Interviewer: The binder covers a patch of aromatic and proline residues, mostly in loops and edged with charged side chains, on an N-acetyltransferase from Gammaproteobacteria.

The target sequence is: MDIDKYRVGLAERKHIRVLPDIERAAAARFPDEVLTPEIRTSTVPVEQLEAAHAEGRLWTAVTATGEPVGFAIAMREADTAFLQEIDVHPAHQKRGLGRQLIAHVIDWAHAQQLAWLTLTTFEYVPWNAPFYSRLGFRKLTECELSRELRERLEEERERGLRQRVAMRLEIGLEPPGDATHATCSRARAS

The starting 66-residue minibinder is: MLFEAFIEKQNLSEEELYELSEFAYDMLEDASDEEEARVIEEMKQPLQEKYGDEKGYEITAWLSQF

Here is the predicted structure of the unmutated complex.
């Protein structure tokens, strides 16, 4: 039997305190050139994980024996969903768990009647922007950035992160055929 | 090697760097842990053909460290 069975779904309260360990383990794969030691040890505060769990916006991937090995946390920003953090423990990567976690976030955003799911990620790291592109996310241009996304990217830059990009997924809508992305212009918009 | 220093050293455009990151993802996404070393070696040949032996090797090493 070559299938490791995992369960992906809403997080259980008992797993919350170990999620920072998963985040640190995933960050440890990045070289110092991408993540400074200070950023590498920074994790989502437990009180934020607890709030997300209480609101049904925290998901985990769990092994057949009940060990959590991945998680995702999302939040609503105005009329969009934002993927705040997603990590899979390195020993359990390349098994589709990231895709399954994102599928739950998409379902949650759809249930919230939100048209968009956004995130920020490294543009040139193979397991980052290219991964999200294959899931249907598109890179956003400067003029497409919301105030919140612009502030996040600037905050990331101030913390020392480089080569970050915002990406967006359209939820539940059929994309136009030959749609091209808007560029900044002087044209008035309504 | 610092991210900005790697970009400057290799004289890669942002478009090239993104295309290389997509190439690496497509080559490695389905590789098992046992296959990974072989797939990395397979990545190296077309990169060395395109960029030369030294640059192609260094790009391969950078892309596979993630």
């Amino acid at each position: 039997m070559d299938i490791d069975k995992y369960r992906v779904g809403l997080a259980e309260r008992k797993h919350i305190r170990v999620l920072p360990d998963i985040e640190r383990a995933a960050a440890a794969r990045f070289p110092d050139e991408v993540l400074t030691p200070e950023i590498r040890t920074s994790t989502v505060p437990v009180e934020q994980l607890e709030a997300a769990h209480a609101e049904g916006r925290l998901w985990t991937a769990v092994t057949a024996t009940g060990e959590p090995v991945g998680f995702a946390i999302a939040m609503r920003e105005a009329d969009t969903a934002f993927l705040q953090e997603i990590d899979v423990h390195p020993a359990h990567q390349k098994r589709g768990l990231g895709r399954q976690l994102i599928a739950h976030v998409i379902d949650w955003a759809h249930a919230q009647q939100l048209a968009w799911l956004t995130l920020t990620t490294f543009e040139y790291v193979p397991w980052n922007a290219p991964f999200y592109s294959r899931l249907g996310f598109r890179k956003l241009t400067e003029c497409e950035l919301s105030r919140e996304l612009r502030e996040r990217l600037e905050e990331e830059r101030e913390r020392g992160l480089r080569q970050r990009v915002a990406m967006r997924l359209e939820i539940g809508l059929e994309p136009p055929g030959d749609a091209t992305h808007a560029t900044c212009s002087r044209a008035r918009a309504s | 090697m610092l991210f900005e220093a790697f970009i400057e050293k290799q004289n890669l455009s942002e478009e090239e760097l993104y295309e290389l990151s997509e190439f690496a993802y497509d080559m490695l996404e389905d590789a098992s842990d046992e296959e990974e070393a072989r797939v990395i070696e397979e990545m190296k040949q077309p990169l060395q053909e395109k960029y030369g032996d030294e640059k192609g090797y260094e790009i391969t090493a950078w892309l596979s460290q993630f």

How do they meet?

Designer: The binder's second helix lies across target Tyr124, Pro126, Trp127 and Pro130, while its two ends sit near target Pro31 and Glu33. The structures and binding effects here are all computed estimates that experiments would have to confirm.

Interviewer: How should the S21A variant rank against the starting design?

Designer: Above it in predicted binding, so it becomes the parent sequence, the base for further edits. In helix 2, serine and alanine both rest against target Tyr124 and Pro126. Alanine probably suits this nonpolar spot because it has no hydroxyl to bury, and it also favors a helix.

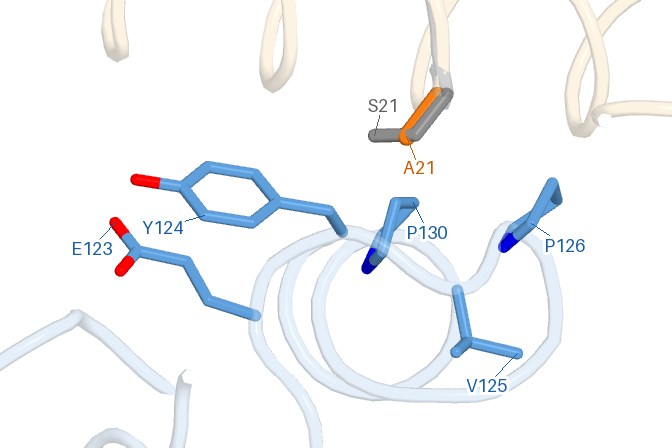
S21A near target Tyr124 and Pro126, with the old side chain gray, the new one orange and target residues blue. Each close-up shows one of several predicted models, with close polar atoms joined by dashes; a bond that most other predictions lack is treated as absent in the text.

Interviewer: Might the E29V variant bind more poorly?

Designer: Yes, poorer binding is expected, so Glu29 stays. Either side chain only grazes target Trp127 from helix 2, and the contacts don't explain the drop.

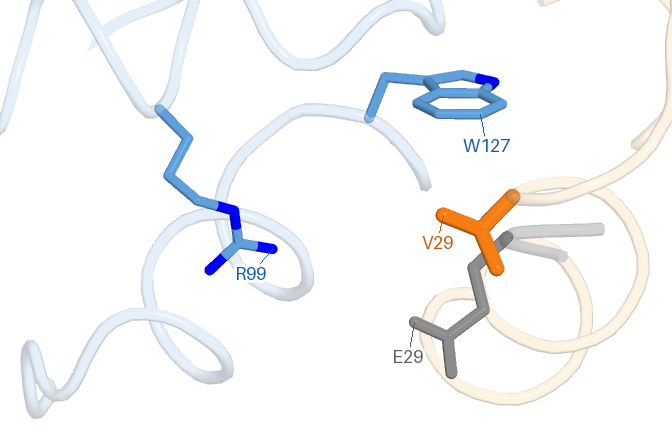
E29V with target Arg99 and Trp127.

Interviewer: Does L2S strengthen, weaken or preserve binding?

Designer: It strengthens it greatly, by this estimate, and is carried forward. Leu2, in the binder's opening loop, lies against target Glu33. Serine hardly touches that residue, but binder Met1 gains a backbone hydrogen bond to it. Removing a greasy side chain beside a charge may let the terminus settle.

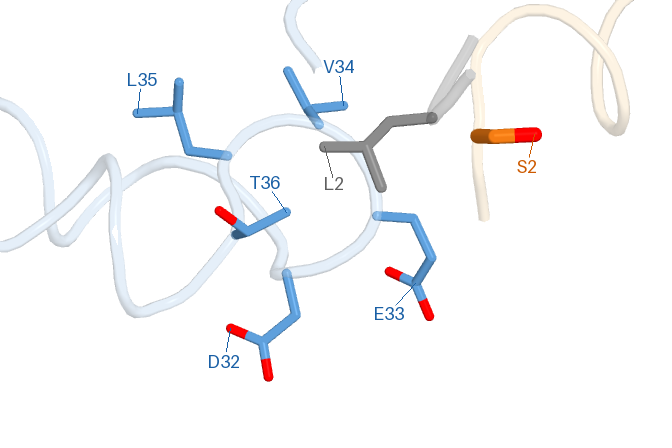
L2S near target Asp32, Glu33 and Val34.

Interviewer: Does A31V leave the target bound more firmly?

Designer: No, about as firmly in the prediction, and Ala31 stays. This binder loop residue trades a backbone hydrogen bond to target Lys94 for a glancing contact, which suggests that the bond contributes little.

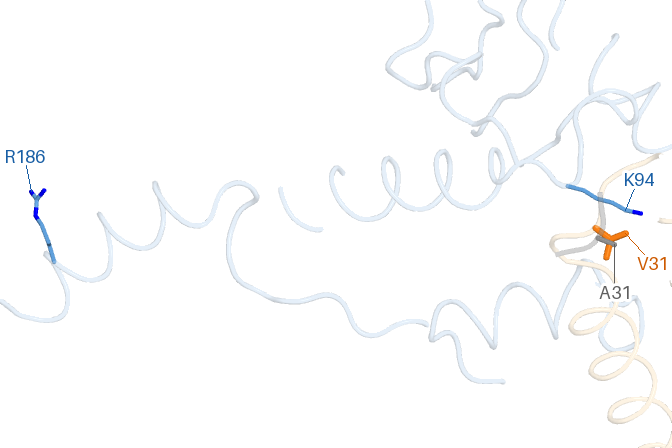
A31V with target Lys94 and Arg186.

Interviewer: Can a variant with Y25H and L28F out-bind the parent sequence?

Designer: No, it is predicted to fall far short and is dropped. In helix 2, Tyr25 spans target Pro126, Trp127, Pro130, Phe131 and Arg134, while binder Leu28 leans on Trp127. The variant has no reliable placement. A smaller, more polar histidine may cover that patch poorly, or phenylalanine may crowd it.

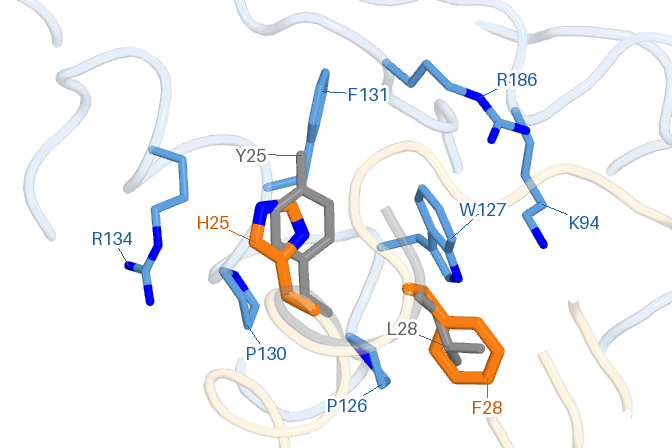
Y25H and L28F, laid onto the parent sequence's pose, with target Pro126, Trp127 and Phe131.

Interviewer: Where does E29W with D33E rank?

Designer: Far below the parent sequence in predicted binding, so neither is kept. Binder Glu29 skims target Trp127, and Asp33 in helix 3 forms a salt bridge with target Arg95. The new contacts are uncertain. Tryptophan adds bulk, and glutamate keeps the charge but lengthens its reach, so either could upset the fit.

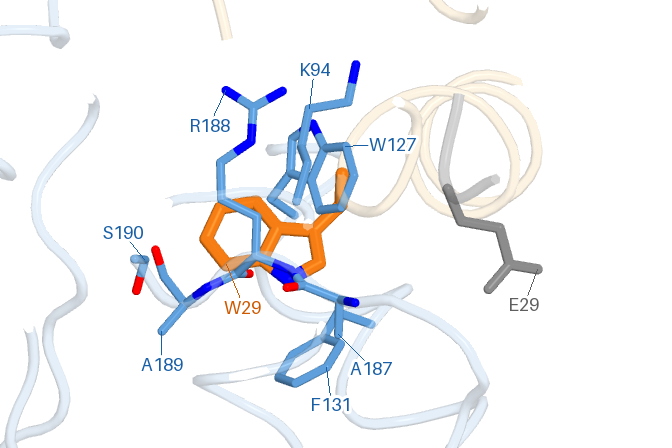
E29W, laid onto the parent sequence's pose, with target Lys94, Trp127 and Phe131.

Interviewer: Might L17D with Q65E bind more poorly?

Designer: Yes, far poorer binding is expected, and the pair is set aside. Leu17 in helix 2 sits against target Tyr124, whereas Gln65 in helix 4 only brushes target Arg29 and Pro31. No dependable pose emerges. Putting a charge against the aromatic ring is a plausible cause, though that edit isn't isolated.

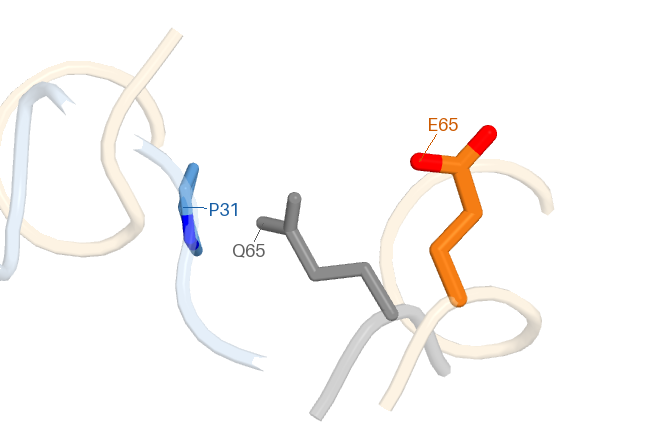
Q65E, laid onto the parent sequence's pose, with target Pro31.

Interviewer: What is your best estimate for M1Y?

Designer: It weakens binding greatly, by this estimate, so Met1 stays. The backbone hydrogen bond to target Glu33 gives way to a faint contact, and binder Phe3 loses target Phe122. Tyrosine has the same backbone atoms, so its ring presumably shifts the terminus.

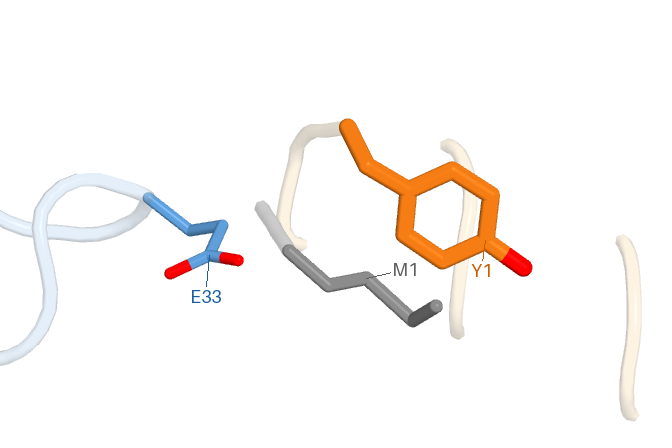
M1Y beside target Glu33.

Interviewer: Do L17R and A21N together hold the target more firmly?

Designer: No, far less firmly in the prediction, and both are discarded. Binder Leu17 and Ala21 share target Tyr124, with Ala21 also meeting Pro126. The variant can't be placed with confidence. Both edits bring polar groups to a nonpolar contact, which fits the earlier preference for alanine over serine, but their effects can't be separated.

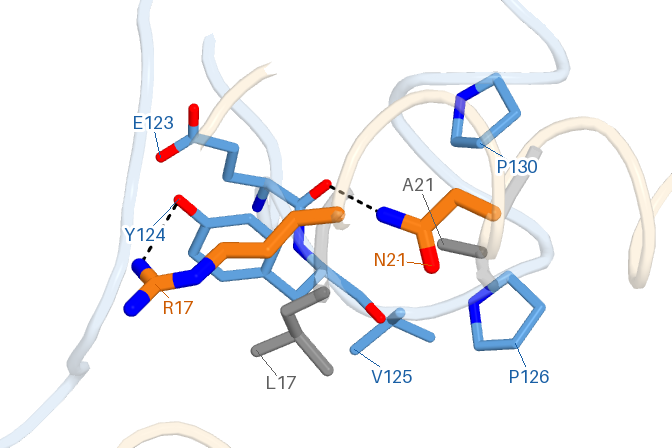
L17R and A21N near target Tyr124 and Pro126.

Interviewer: Can I7M with E29V out-bind the parent sequence?

Designer: Yes, it is predicted to, and both edits are carried forward. In helix 1, Ile7 has no steady contact, while methionine just reaches target Gln163. Binder position 29 goes from grazing target Trp127 to resting on Ser185. E29V alone is unfavorable in an earlier parent sequence, so its effect may depend on context, and neither edit can take sole credit.

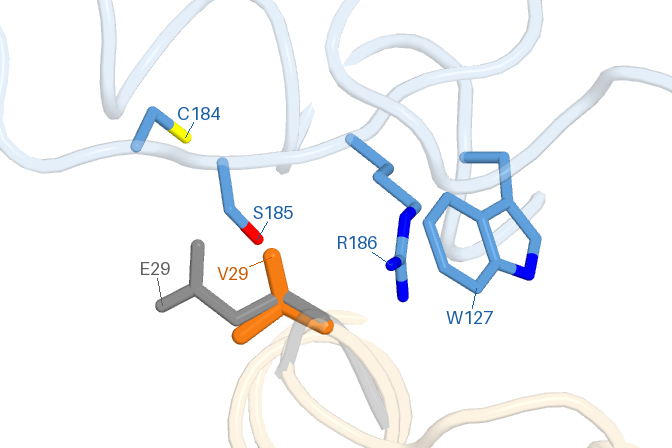
E29V with target Trp127, Cys184, Ser185 and Arg186.

Interviewer: How should A21I with D26W be ranked?

Designer: Far below the new parent sequence in computed binding, so neither stays. Binder Ala21 sits against target Tyr124 and Pro126, and Asp26, also in helix 2, makes a salt bridge with target Arg134. The variant's pose is unresolved. Isoleucine may be too large for alanine's space, and tryptophan cannot replace the charge pair.

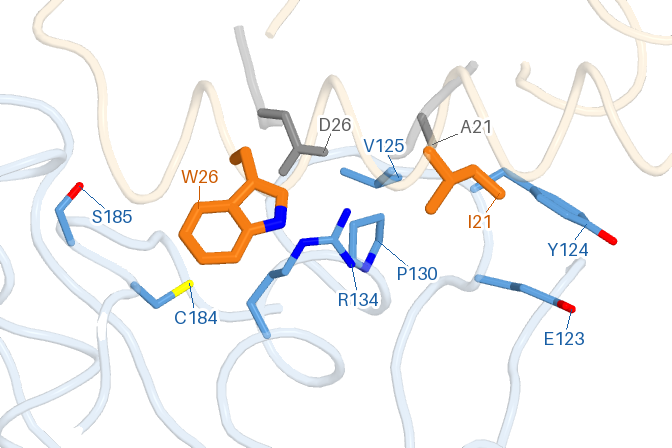
A21I and D26W, laid onto the parent sequence's pose, with target Tyr124, Pro130 and Arg134.

Interviewer: Might E58D bind more poorly?

Designer: No, similar binding is expected, and the parent sequence stands. Neither acid makes a lasting target contact from this position in helix 4, so shortening it probably matters little.

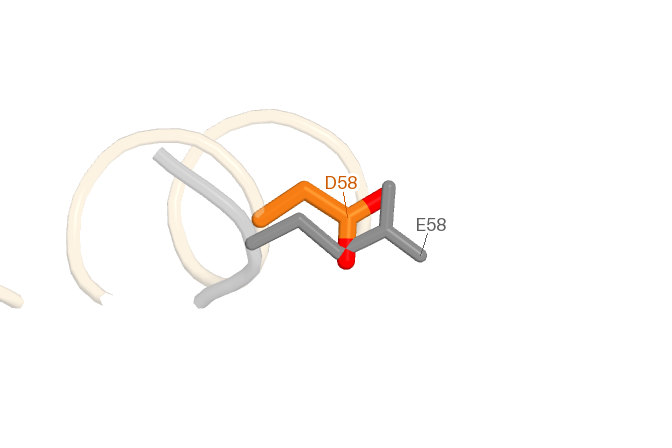
E58D, with no target residue near enough to draw.

Interviewer: Does E36Y strengthen, weaken or preserve binding?

Designer: It weakens it sharply, by this estimate, so Glu36 stays. Helix 3 loses its salt bridge to target Lys94, and the neutral tyrosine finds no steady partner. Elsewhere, binder Phe3, Glu4 and Tyr25 lose interactions with target Phe122, Gln163 and Trp127, respectively. Binder Tyr18 gains a hydrogen bond to target Ser133, and binder Phe66 reaches Trp127, apparently without compensating. The bridge may help position the whole binder.

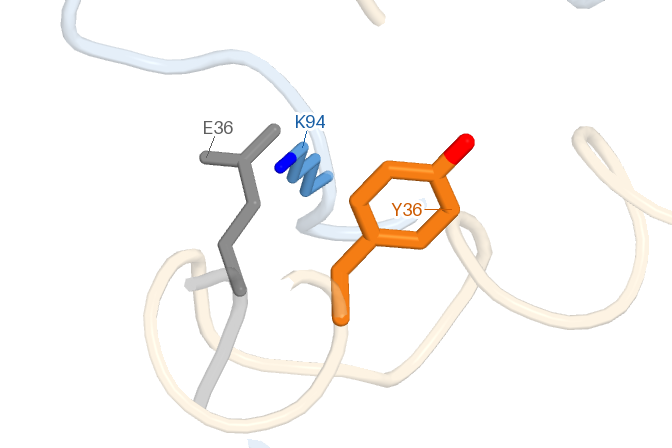
E36Y with target Lys94.

Interviewer: Is the target bound more firmly with F3Y?

Designer: No, less firmly in the prediction, and Phe3 is retained. From helix 1, it contacts target Val34, Phe122, Tyr124, Val125 and Gln163. Tyrosine loses Phe122 and Val125, while binder Glu14 and Phe66 lose target Tyr124 and Phe30, respectively. This largely hydrophobic pocket seems to accommodate the extra hydroxyl poorly.

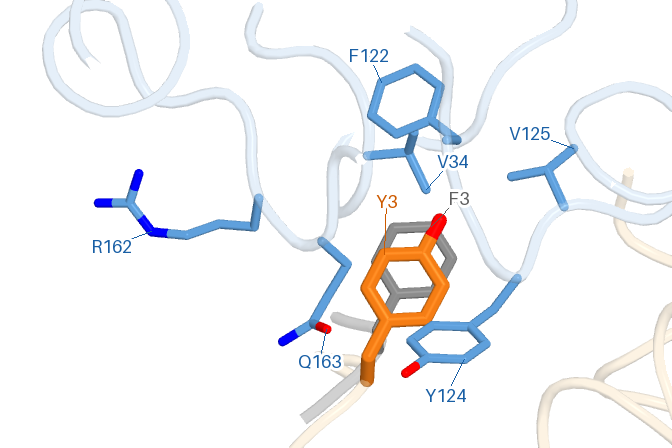
F3Y among target Val34, Phe122, Tyr124 and Val125.

Interviewer: Can E14L with V29Q out-bind the parent sequence?

Designer: No, it falls far short in predicted binding and is dropped. At opposite ends of helix 2, Glu14 lies against target Tyr124 and Val29 against target Ser185. With no trustworthy pose for the replacements, the contacts leave the cause open.

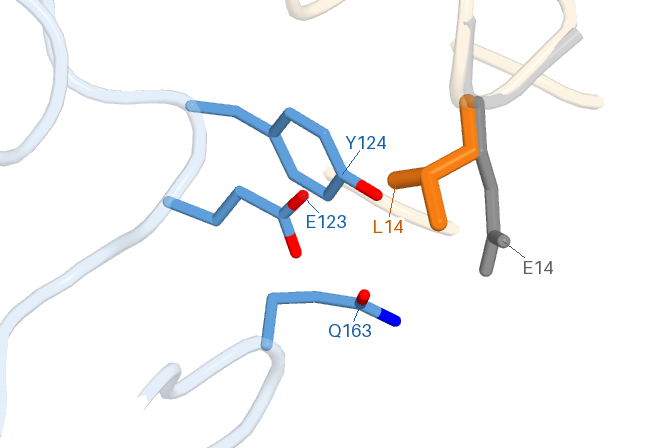
E14L, laid onto the parent sequence's pose, with target Glu123, Tyr124 and Gln163.

Interviewer: Where does S64A rank?

Designer: About level with the parent sequence in predicted binding, and it isn't adopted. Ser64 in helix 4 has no steady partner, and alanine only brushes target Arg29, so the hydroxyl seems unimportant here.

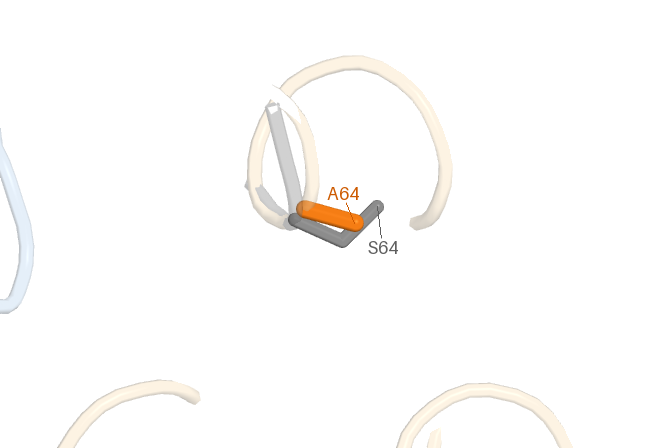
S64A, with no target residue near enough to draw.

Interviewer: Might V29Y with L63Y bind more poorly?

Designer: Yes, poorer binding is expected, so neither is kept. Binder position 29 moves from target Ser185 to Trp127, and position 63 in helix 4 makes fuller contact with target Pro126. Binder Phe66 also gains a backbone hydrogen bond to target Arg29. However, binder Phe3 loses target Phe122 and Gln163, and binder Glu4 loses its hydrogen bond to Gln163. The larger rings may gain local contact at the expense of helix 1.

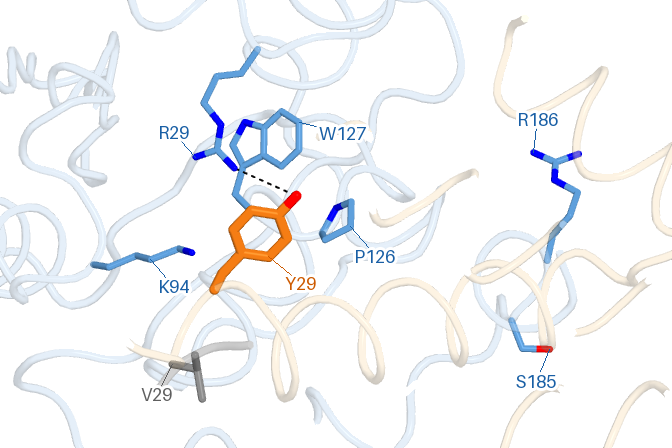
V29Y with target Pro126, Trp127 and Ser185.

Interviewer: Which design is best overall?

Designer: The one carrying L2S, I7M, S21A and E29V. It is predicted to bind far better than the start, with a confidently modelled interface.

Its sequence is: MSFEAFMEKQNLSEEELYELAEFAYDMLVDASDEEEARVIEEMKQPLQEKYGDEKGYEITAWLSQF

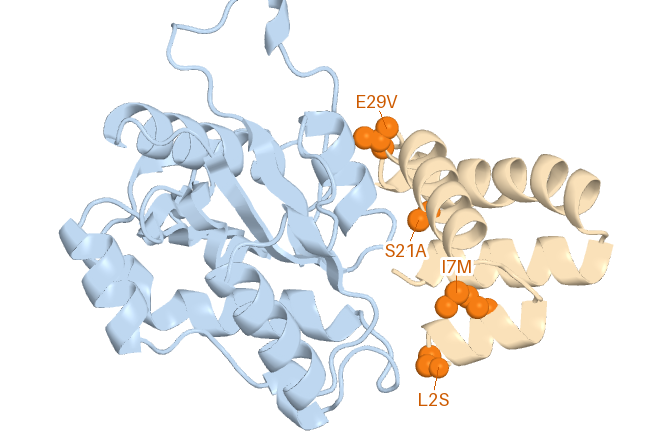
The final complex, with the target pale blue, the binder pale orange and the side chains changed by L2S, I7M, S21A and E29V as orange spheres.

Interviewer: What does this target want from a binder?

Designer: The predictions favor a close, largely nonpolar fit over target Tyr124, Pro126, Trp127 and Pro130. Helix 2 supplies it through Leu17, Leu28, the rings of Tyr18 and Tyr25, and small alanines at 21 and 24. Binder Phe3 reaches target Phe122 best without a hydroxyl, and binder Phe66 covers target Phe30 and Pro31.

Around that core, they favor acids at binder positions 22 and 26 for target Arg134, at 33 for Arg95 and at 36 for Lys94, though only 36 is varied alone. They also favor binder Met1 followed by a small, polar Ser2, and Met7 together with Val29.

They disfavor tyrosine at binder positions 1, 3 and 36. On the less certain evidence of paired edits, they also disfavor charge at 17, larger side chains at 21 and big rings at 29. Added contact appears to be a poor trade when it loosens the existing interface.